# Minibinder variants against N-acylglucosamine-6-phosphate 2-epimerase

The target is N-acylglucosamine-6-phosphate 2-epimerase from Bacillota.

Target sequence: MYITTTMVEVEALVDVGVDIIALDATSSLRPGGKTLSQFYKEIRQKFPHQKLMADCSTLEEMLIADKLGFDFIGTTLVGYTKQSKHLKIEAHDFEIIKKAVSILRHPIIAEGNISTPEKAKRVMELGVYCIVVGSAITRPQLITKTFADAILENRSE

Starting binder: MKLLVEIRSLEQFKKALKHLRELKKQGIPLGVRVIVDKENKGEIPDFKKLKLGDLEIAFDPRRKQ

Computed backbone of the complex, before any changes:
């Protein structure tokens, strides 16, 4: 479970000038019982021009964040919350992304096991705005292993 | 931006910054998603003073677990 951001963190990030603040936009409980809607409105009132990215774990959460007016809608928490732990973003040719593209009005940022150039190309073709890639391009040992595994394919174990 | 490189520490972000800026200058539609642990106390750089060029920064103040 991710730790939910508060106004203290938001204010600090605005002060240092980041372009986009990413926020937990899931149905998970927030400090002090504040709803996502209340938190979002508080930010917009104080920092009306700050770009906000919603970190979501389900299509329902994405739709709620989209309707609230987040600048970007992210699949970043799919598989990492109680309500989504049964989901994999890449399942069924990225079906959750296909659905999101068909119903959301704001740009979609896709993350989750987009670990090869082929998957990255496929996800962009589905109509997302941007993809997030981490260890598949930042960890040499994992990159090396993917090549090694390919060379050793069909080694019956 | 069309590709966000996810970096999970401020130290790694600072080390990678020159390389990422150079890639952006070459026309790669690149940005960075920085994720910071709650235990990282107040070492967030003033991004307004960094020479980022057109490199965009998305910042998540909470660590992904």
């Amino acid at each position: 479970m991710y730790i939910t951001t508060t106004m203290v963190e938001v204010e600090a990030l605005v002060d240092v000038g980041v372009d986009i603040i990413a926020l937990d936009a899931t149905s998970s409980l927030r400090p002090g019982g504040k709803t996502l809607s209340q938190f979002y409105k508080e930010i917009r009132q104080k920092f009306p021009h700050q770009k906000l990215m919603a970190d979501c774990s389900t299509l329902e959460e994405m739709l709620i964040a989209d309707k609230l007016g987040f600048d970007f809608i992210g699949t970043t928490l799919v598989g990492y919350t109680k309500q989504s732990k049964h989901l994999k973003i890449e399942a069924h040719d990225f079906e959750i992304i296909k659905k999101a593209v068909s119903i959301l009005r704001h740009p979609i940022i896709a993350e989750g096991n987009i670990s090869t150039p082929e998957k990255a190309k496929r996800v962009m073709e589905l109509g997302v705005y941007c993809i997030v890639v981490g260890s598949a391009i930042t960890r040499p040992q994992l990159i090396t292993k993917t090549f090694a595994d390919a060379i050793l394919e069909n080694r019956s174990e | 931006m069309k590709l966000l490189v996810e970096i999970r520490s401020l130290e790694q972000f600072k080390k990678a910054l020159k390389h990422l800026r150079e890639l952006k200058k070459q026309g790669i539609p690149l940005g960075v998603r920085v994720i910071v642990d709650k235990e990282n106390k107040g070492e967030i750089p003033d991004f307004k003073k960094l020479k980022l060029g057109d490199l965009e920064i998305a910042f998540d103040p909470r660590r992904k677990q």

All structures and binding effects described here are computed predictions, and none has been measured.

## K41I

How would K41I change the binder's interaction with the target?

It is predicted to weaken it. In the binder's second helix, K41 has no steady target contact, whereas I41 rests against target E9. Elsewhere, binder M1 and K2 lose packing, which may outweigh that gain. The starting sequence remains the working design.

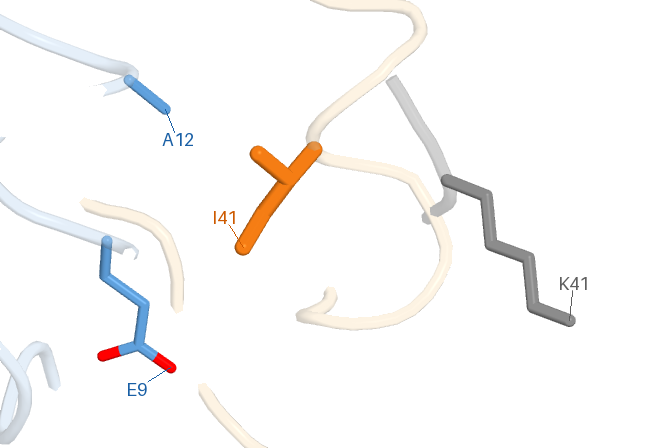
K41I near target E9 and A12, with the old binder laid onto the new pose (in close-ups, the old side chain is gray, the new one orange and the target blue). Each close-up shows one of several predicted models, with close polar atoms joined by dashes; the text counts only contacts that most of the models share.

## L4I + F59N

Does L4I + F59N damage the interface?

Yes, predicted binding suffers badly, and no reliable pose emerges. In the binder's first strand, L4 lies against target I109, C130 and V132; in its third, F59 covers target L13 and V18. Branching near the backbone at 4 or a polar amide at 59 could disturb these hydrophobic sites.

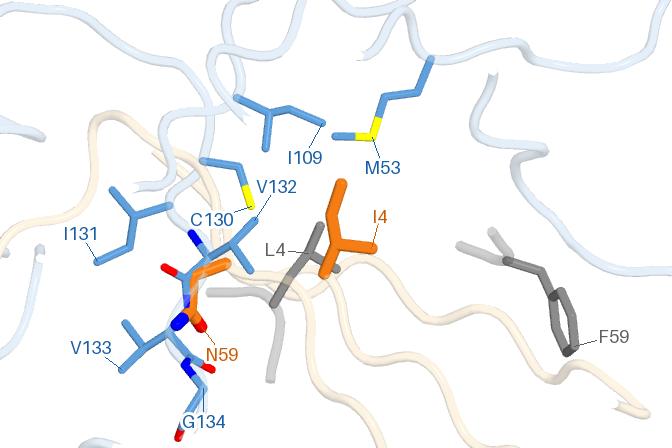
L4I + F59N laid onto the earlier pose, with target I109, C130 and V132.

## P45R + E56Y + Q65Y

With P45R + E56Y + Q65Y, would this become a poorer binder?

Yes, a poorer one in the prediction. Binder position 56, in the third strand, moves from target D19 to I20, while loop positions 45 and 65 offer little contact before or after. The pose shifts and binder M1 loses its packing, a possible cause.

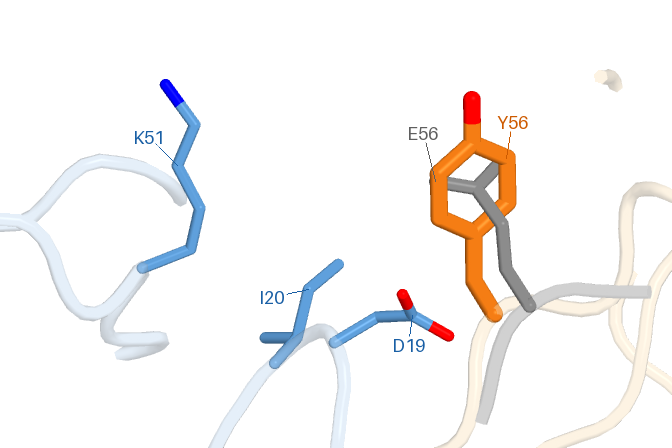
E56Y with target D19, I20 and K51.

## V5L + D60N

Would V5L + D60N bind better or worse than the working design?

Worse, by prediction. Binder N60 replaces a like-charge encounter with target D55 by a hydrogen bond, and L5 keeps the first strand's contact with target I137. These look harmless, but binder K2 and E6 lose packing, perhaps because the larger leucine nudges their strand.

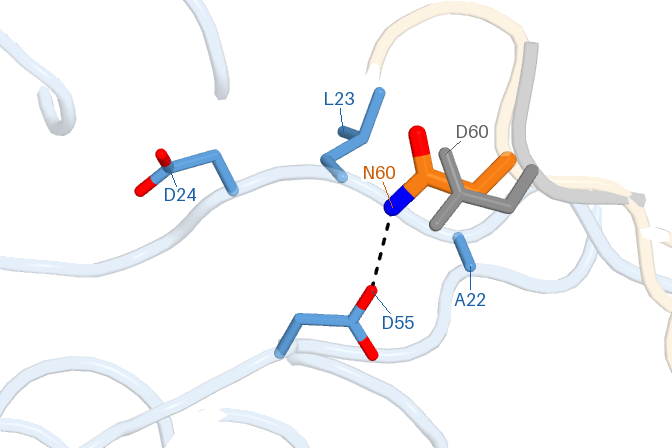
D60N with target A22 and D55.

## E6D + E56I

If only variants that improve binding are worth making, does E6D + E56I qualify?

It doesn't; predicted binding goes down. Binder D6 is shorter than glutamate but still puts negative charge near target E111. Binder I56 trades target D19 for I20, as tyrosine did, and binder L4 loses target I109. Either substitution could be responsible.

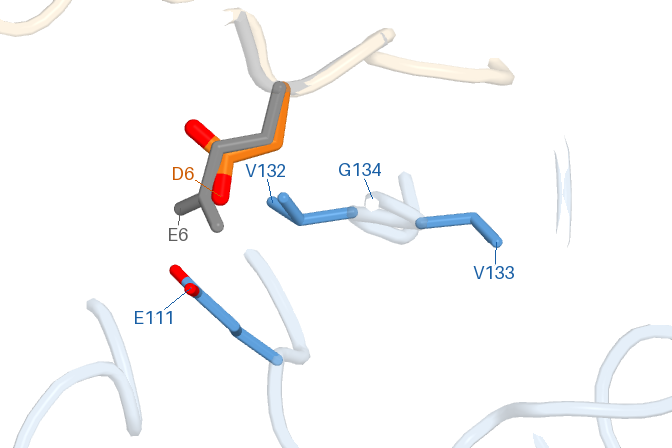
E6D with target E111, V132 and V133.

## L3V + L4F + F47L

What would L3V + L4F + F47L do to the interaction?

It is expected to weaken it greatly, leaving no dependable pose. Binder L3 normally meets target I131 and V133, and loop residue F47 meets target V16 and V18. Shrinking position 3 while enlarging 4 may spoil the first strand's fit, though no substitution is tested separately.

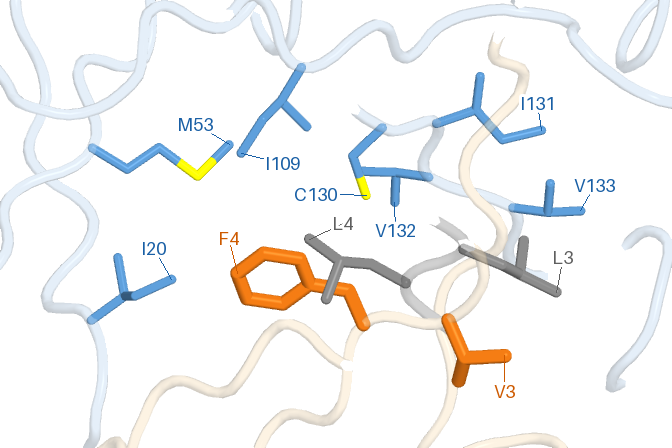
L4F and L3V laid onto the earlier pose, with target I109 and C130 to V133.

## D46G + F59L

Is D46G + F59L harmful to the interface?

Yes, predicted binding falls sharply, and the binder cannot be placed with confidence. Binder D46 only grazes target V16, but glycine might loosen its loop. Leucine keeps position 59 hydrophobic, yet may have the wrong shape for target L13 and V18.

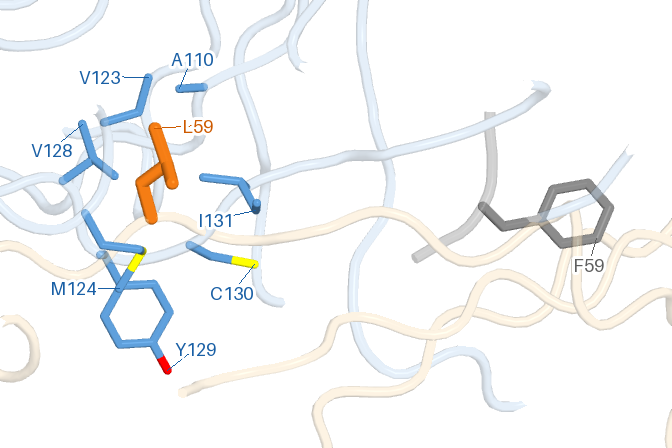
F59L laid onto the earlier pose, with target M124, Y129, C130 and I131.

## K2R + F47L + F59V

Suppose K2R + F47L + F59V were present. Would the binder be poorer?

No, it is predicted to be better, and this becomes the working design. Binder R2 leaves target M124 to pack against Y129 and hydrogen-bond to its backbone. Binder V59, whose branching suits a strand, retains target L13 and V18, while L47 keeps only its packing on target V16. Binder I44 gains target A12 and L13. The credit belongs to the combination.

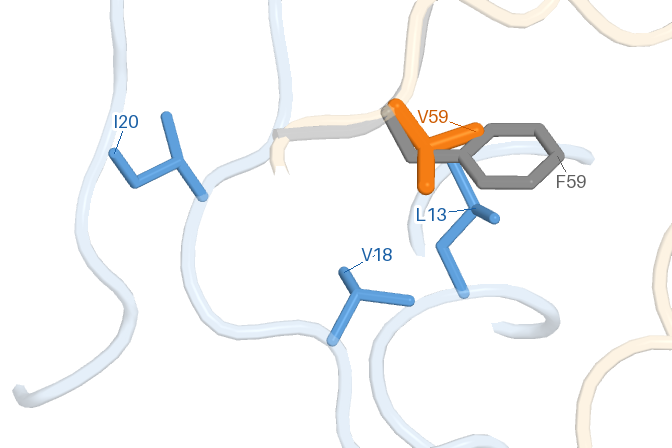
F59V with target L13, V18 and I20.

## R33K

Would R33K bind better or worse than the working design?

Better, according to the prediction. In the binder's second strand, R33 forms a salt bridge with target D55; K33 bridges both D55 and E111. Both residues are positive, so the gain probably comes from where lysine places its charge. R33K is carried forward.

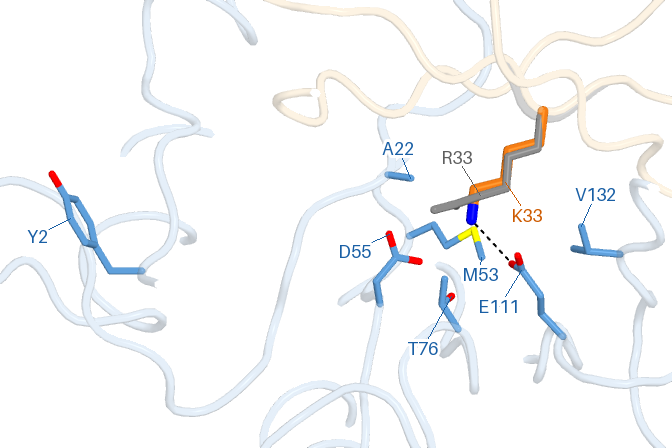
R33K with target D55 and E111.

## R2E + K48Y + I57Y

Does R2E + K48Y + I57Y qualify as an improvement?

It doesn't; predicted binding drops steeply. Binder E2 cannot donate arginine's hydrogen bond to the target Y129 backbone. In the binder's loop, Y48 gives up a salt bridge with target D15, and in its third strand, Y57 loses packing on target V18. Each loss could contribute.

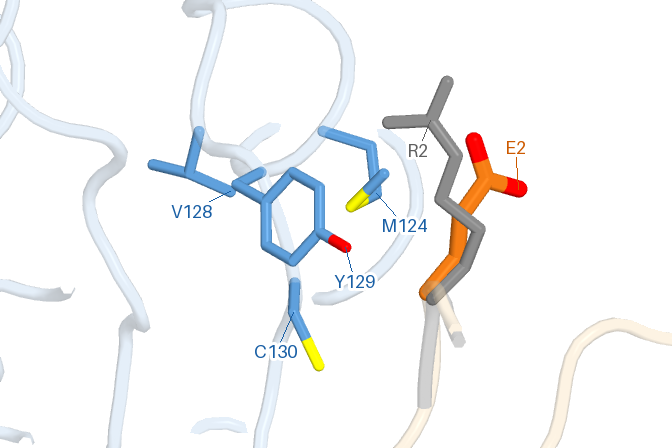
R2E with target M124, Y129 and C130.

## L4M + K41I

How would L4M + K41I affect the interaction?

It is predicted to strengthen it, and both substitutions join the working design. Binder M4 keeps leucine's contacts with target I109, C130 and V132, and its flexible chain may fit them more comfortably. Binder I41 again meets target E9, and L47 gains a backbone hydrogen bond with target V16. K41I alone was unfavorable, but in an earlier background, so methionine cannot take sole credit.

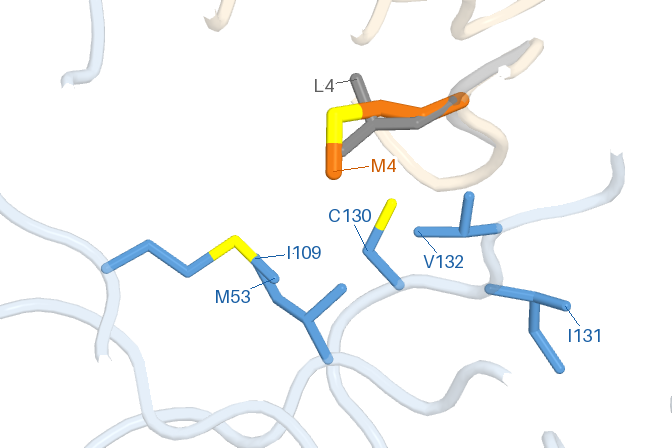
L4M with target I109, C130 and V132.

## K64N + Q65S

Does K64N + Q65S damage the interface?

No, predicted binding holds about level. These residues end the binder's chain and have no steady target contact before or after, which probably explains the tolerance. The working design is unchanged.

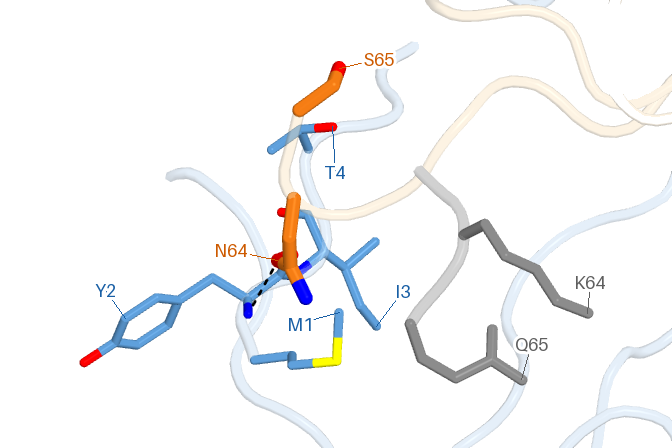
K64N + Q65S with target M1 to T4, the old binder laid onto the new pose.

## K38D + P61F + R62P

Would K38D + P61F + R62P make a poorer binder?

Yes, a much poorer one by prediction. K38, in the binder's second helix, forms a salt bridge with target E9 and a hydrogen bond to the target T4 backbone; aspartate can do neither. In the binder's last loop, F61 adds packing on target T5 and E9, but P62 loses target L77. The pose shifts, and binder K33 loses its bridge to target D55.

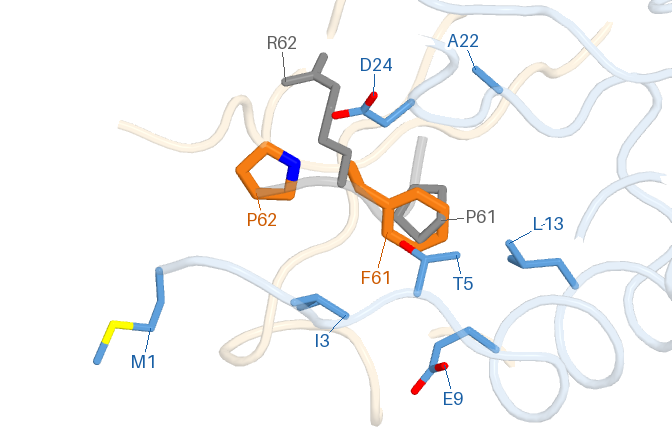
P61F and R62P with target T5, E9 and L13.

## R2K + L3S + V59I

Would R2K + L3S + V59I bind better or worse than the working design?

Far worse, as modelled. Binder K2 loses target M124 and the hydrogen bond to Y129, while I59 keeps valine's contacts. Small, polar S3 no longer packs against target I131 and V133, and binder V5 loses target I137, suggesting a less securely seated first strand.

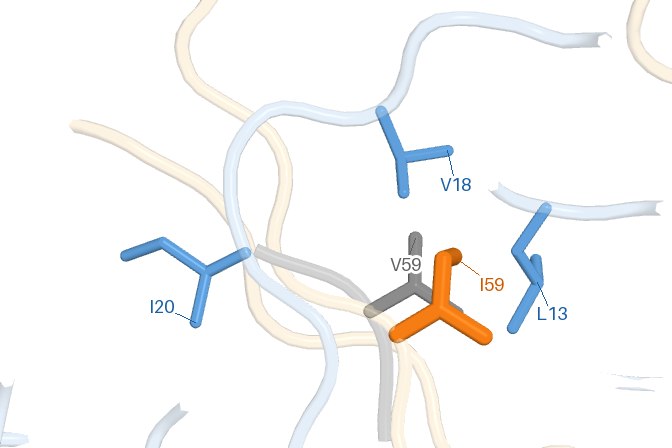
V59I with target L13, V18 and I20.

## L55I + V59A

On a budget reserved for improved binders, does L55I + V59A qualify?

It doesn't; predicted binding falls a long way. Binder loop position 55 only brushes target D19 either way. A59 still touches target L13 and V18 but may fill the space too thinly, and binder K38 loses its salt bridge with target E9.

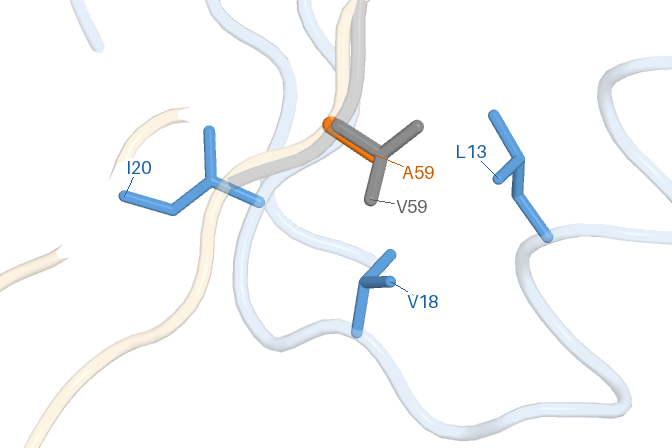
V59A with target L13, V18 and I20.

## E6D + L47Q

How would E6D + L47Q change the interaction?

It is expected to weaken it considerably. Binder D6 gains packing on target V132 but remains near the like charge of E111. Binder Q47 loses a backbone hydrogen bond with target V16 and sets a polar group against hydrophobic V18, a plausible cost.

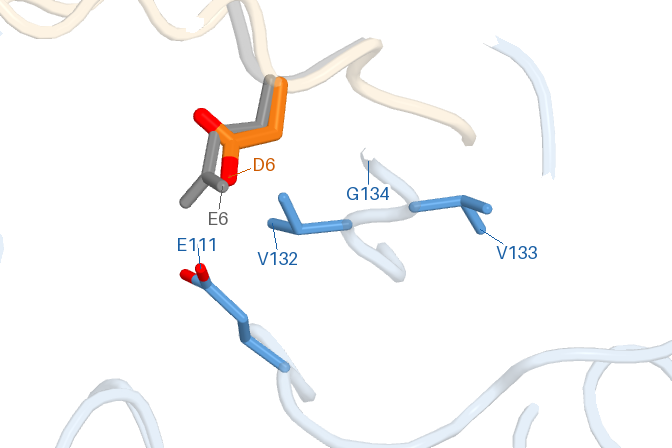
E6D with target E111, V132 and V133.

## The resulting design

The best design carries K2R + L4M + R33K + K41I + F47L + F59V. Its interface is confidently modelled, and it is predicted to bind far better than the starting sequence.

Final binder: MRLMVEIRSLEQFKKALKHLRELKKQGIPLGVKVIVDKENIGEIPDLKKLKLGDLEIAVDPRRKQ

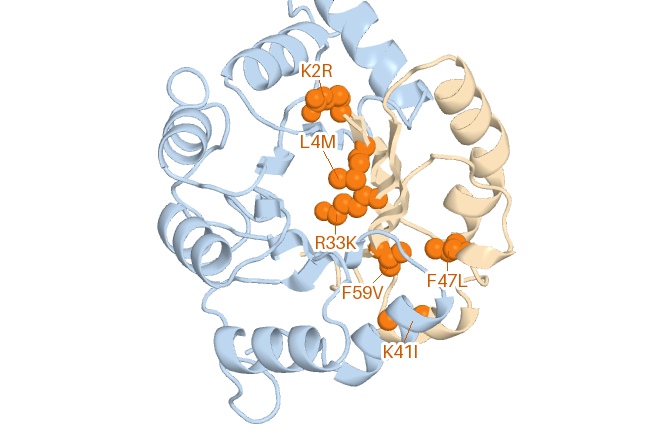
The final complex, with the target pale blue, the binder pale orange and the substituted side chains as orange spheres.

## What this target wants

The predictions favor a binder whose first strand pairs with target I131 and V133, and whose third pairs with target D19, I20 and A22. Hydrophobic side chains support this pairing: leucine at binder position 3, methionine at 4, and valine at 5 and 59. Leucine at 47 covers target V18 alongside.

They also favor positive side chains at particular sites: arginine at binder position 2 for the target Y129 backbone, lysine at 33 for target D55 and E111, and lysine at 38 for target E9. R33K is the only gain traced to a single substitution.

The predictions argue against polar residues at binder positions 3, 47 and 59, acidic residues at 2 and 38, shortening E6 and replacing E56 with a hydrophobic residue, though all were tested in combinations. Hydrophobicity alone guarantees little: variants with isoleucine or phenylalanine at 4, or leucine, isoleucine or alanine at 59, all fare much worse in the models.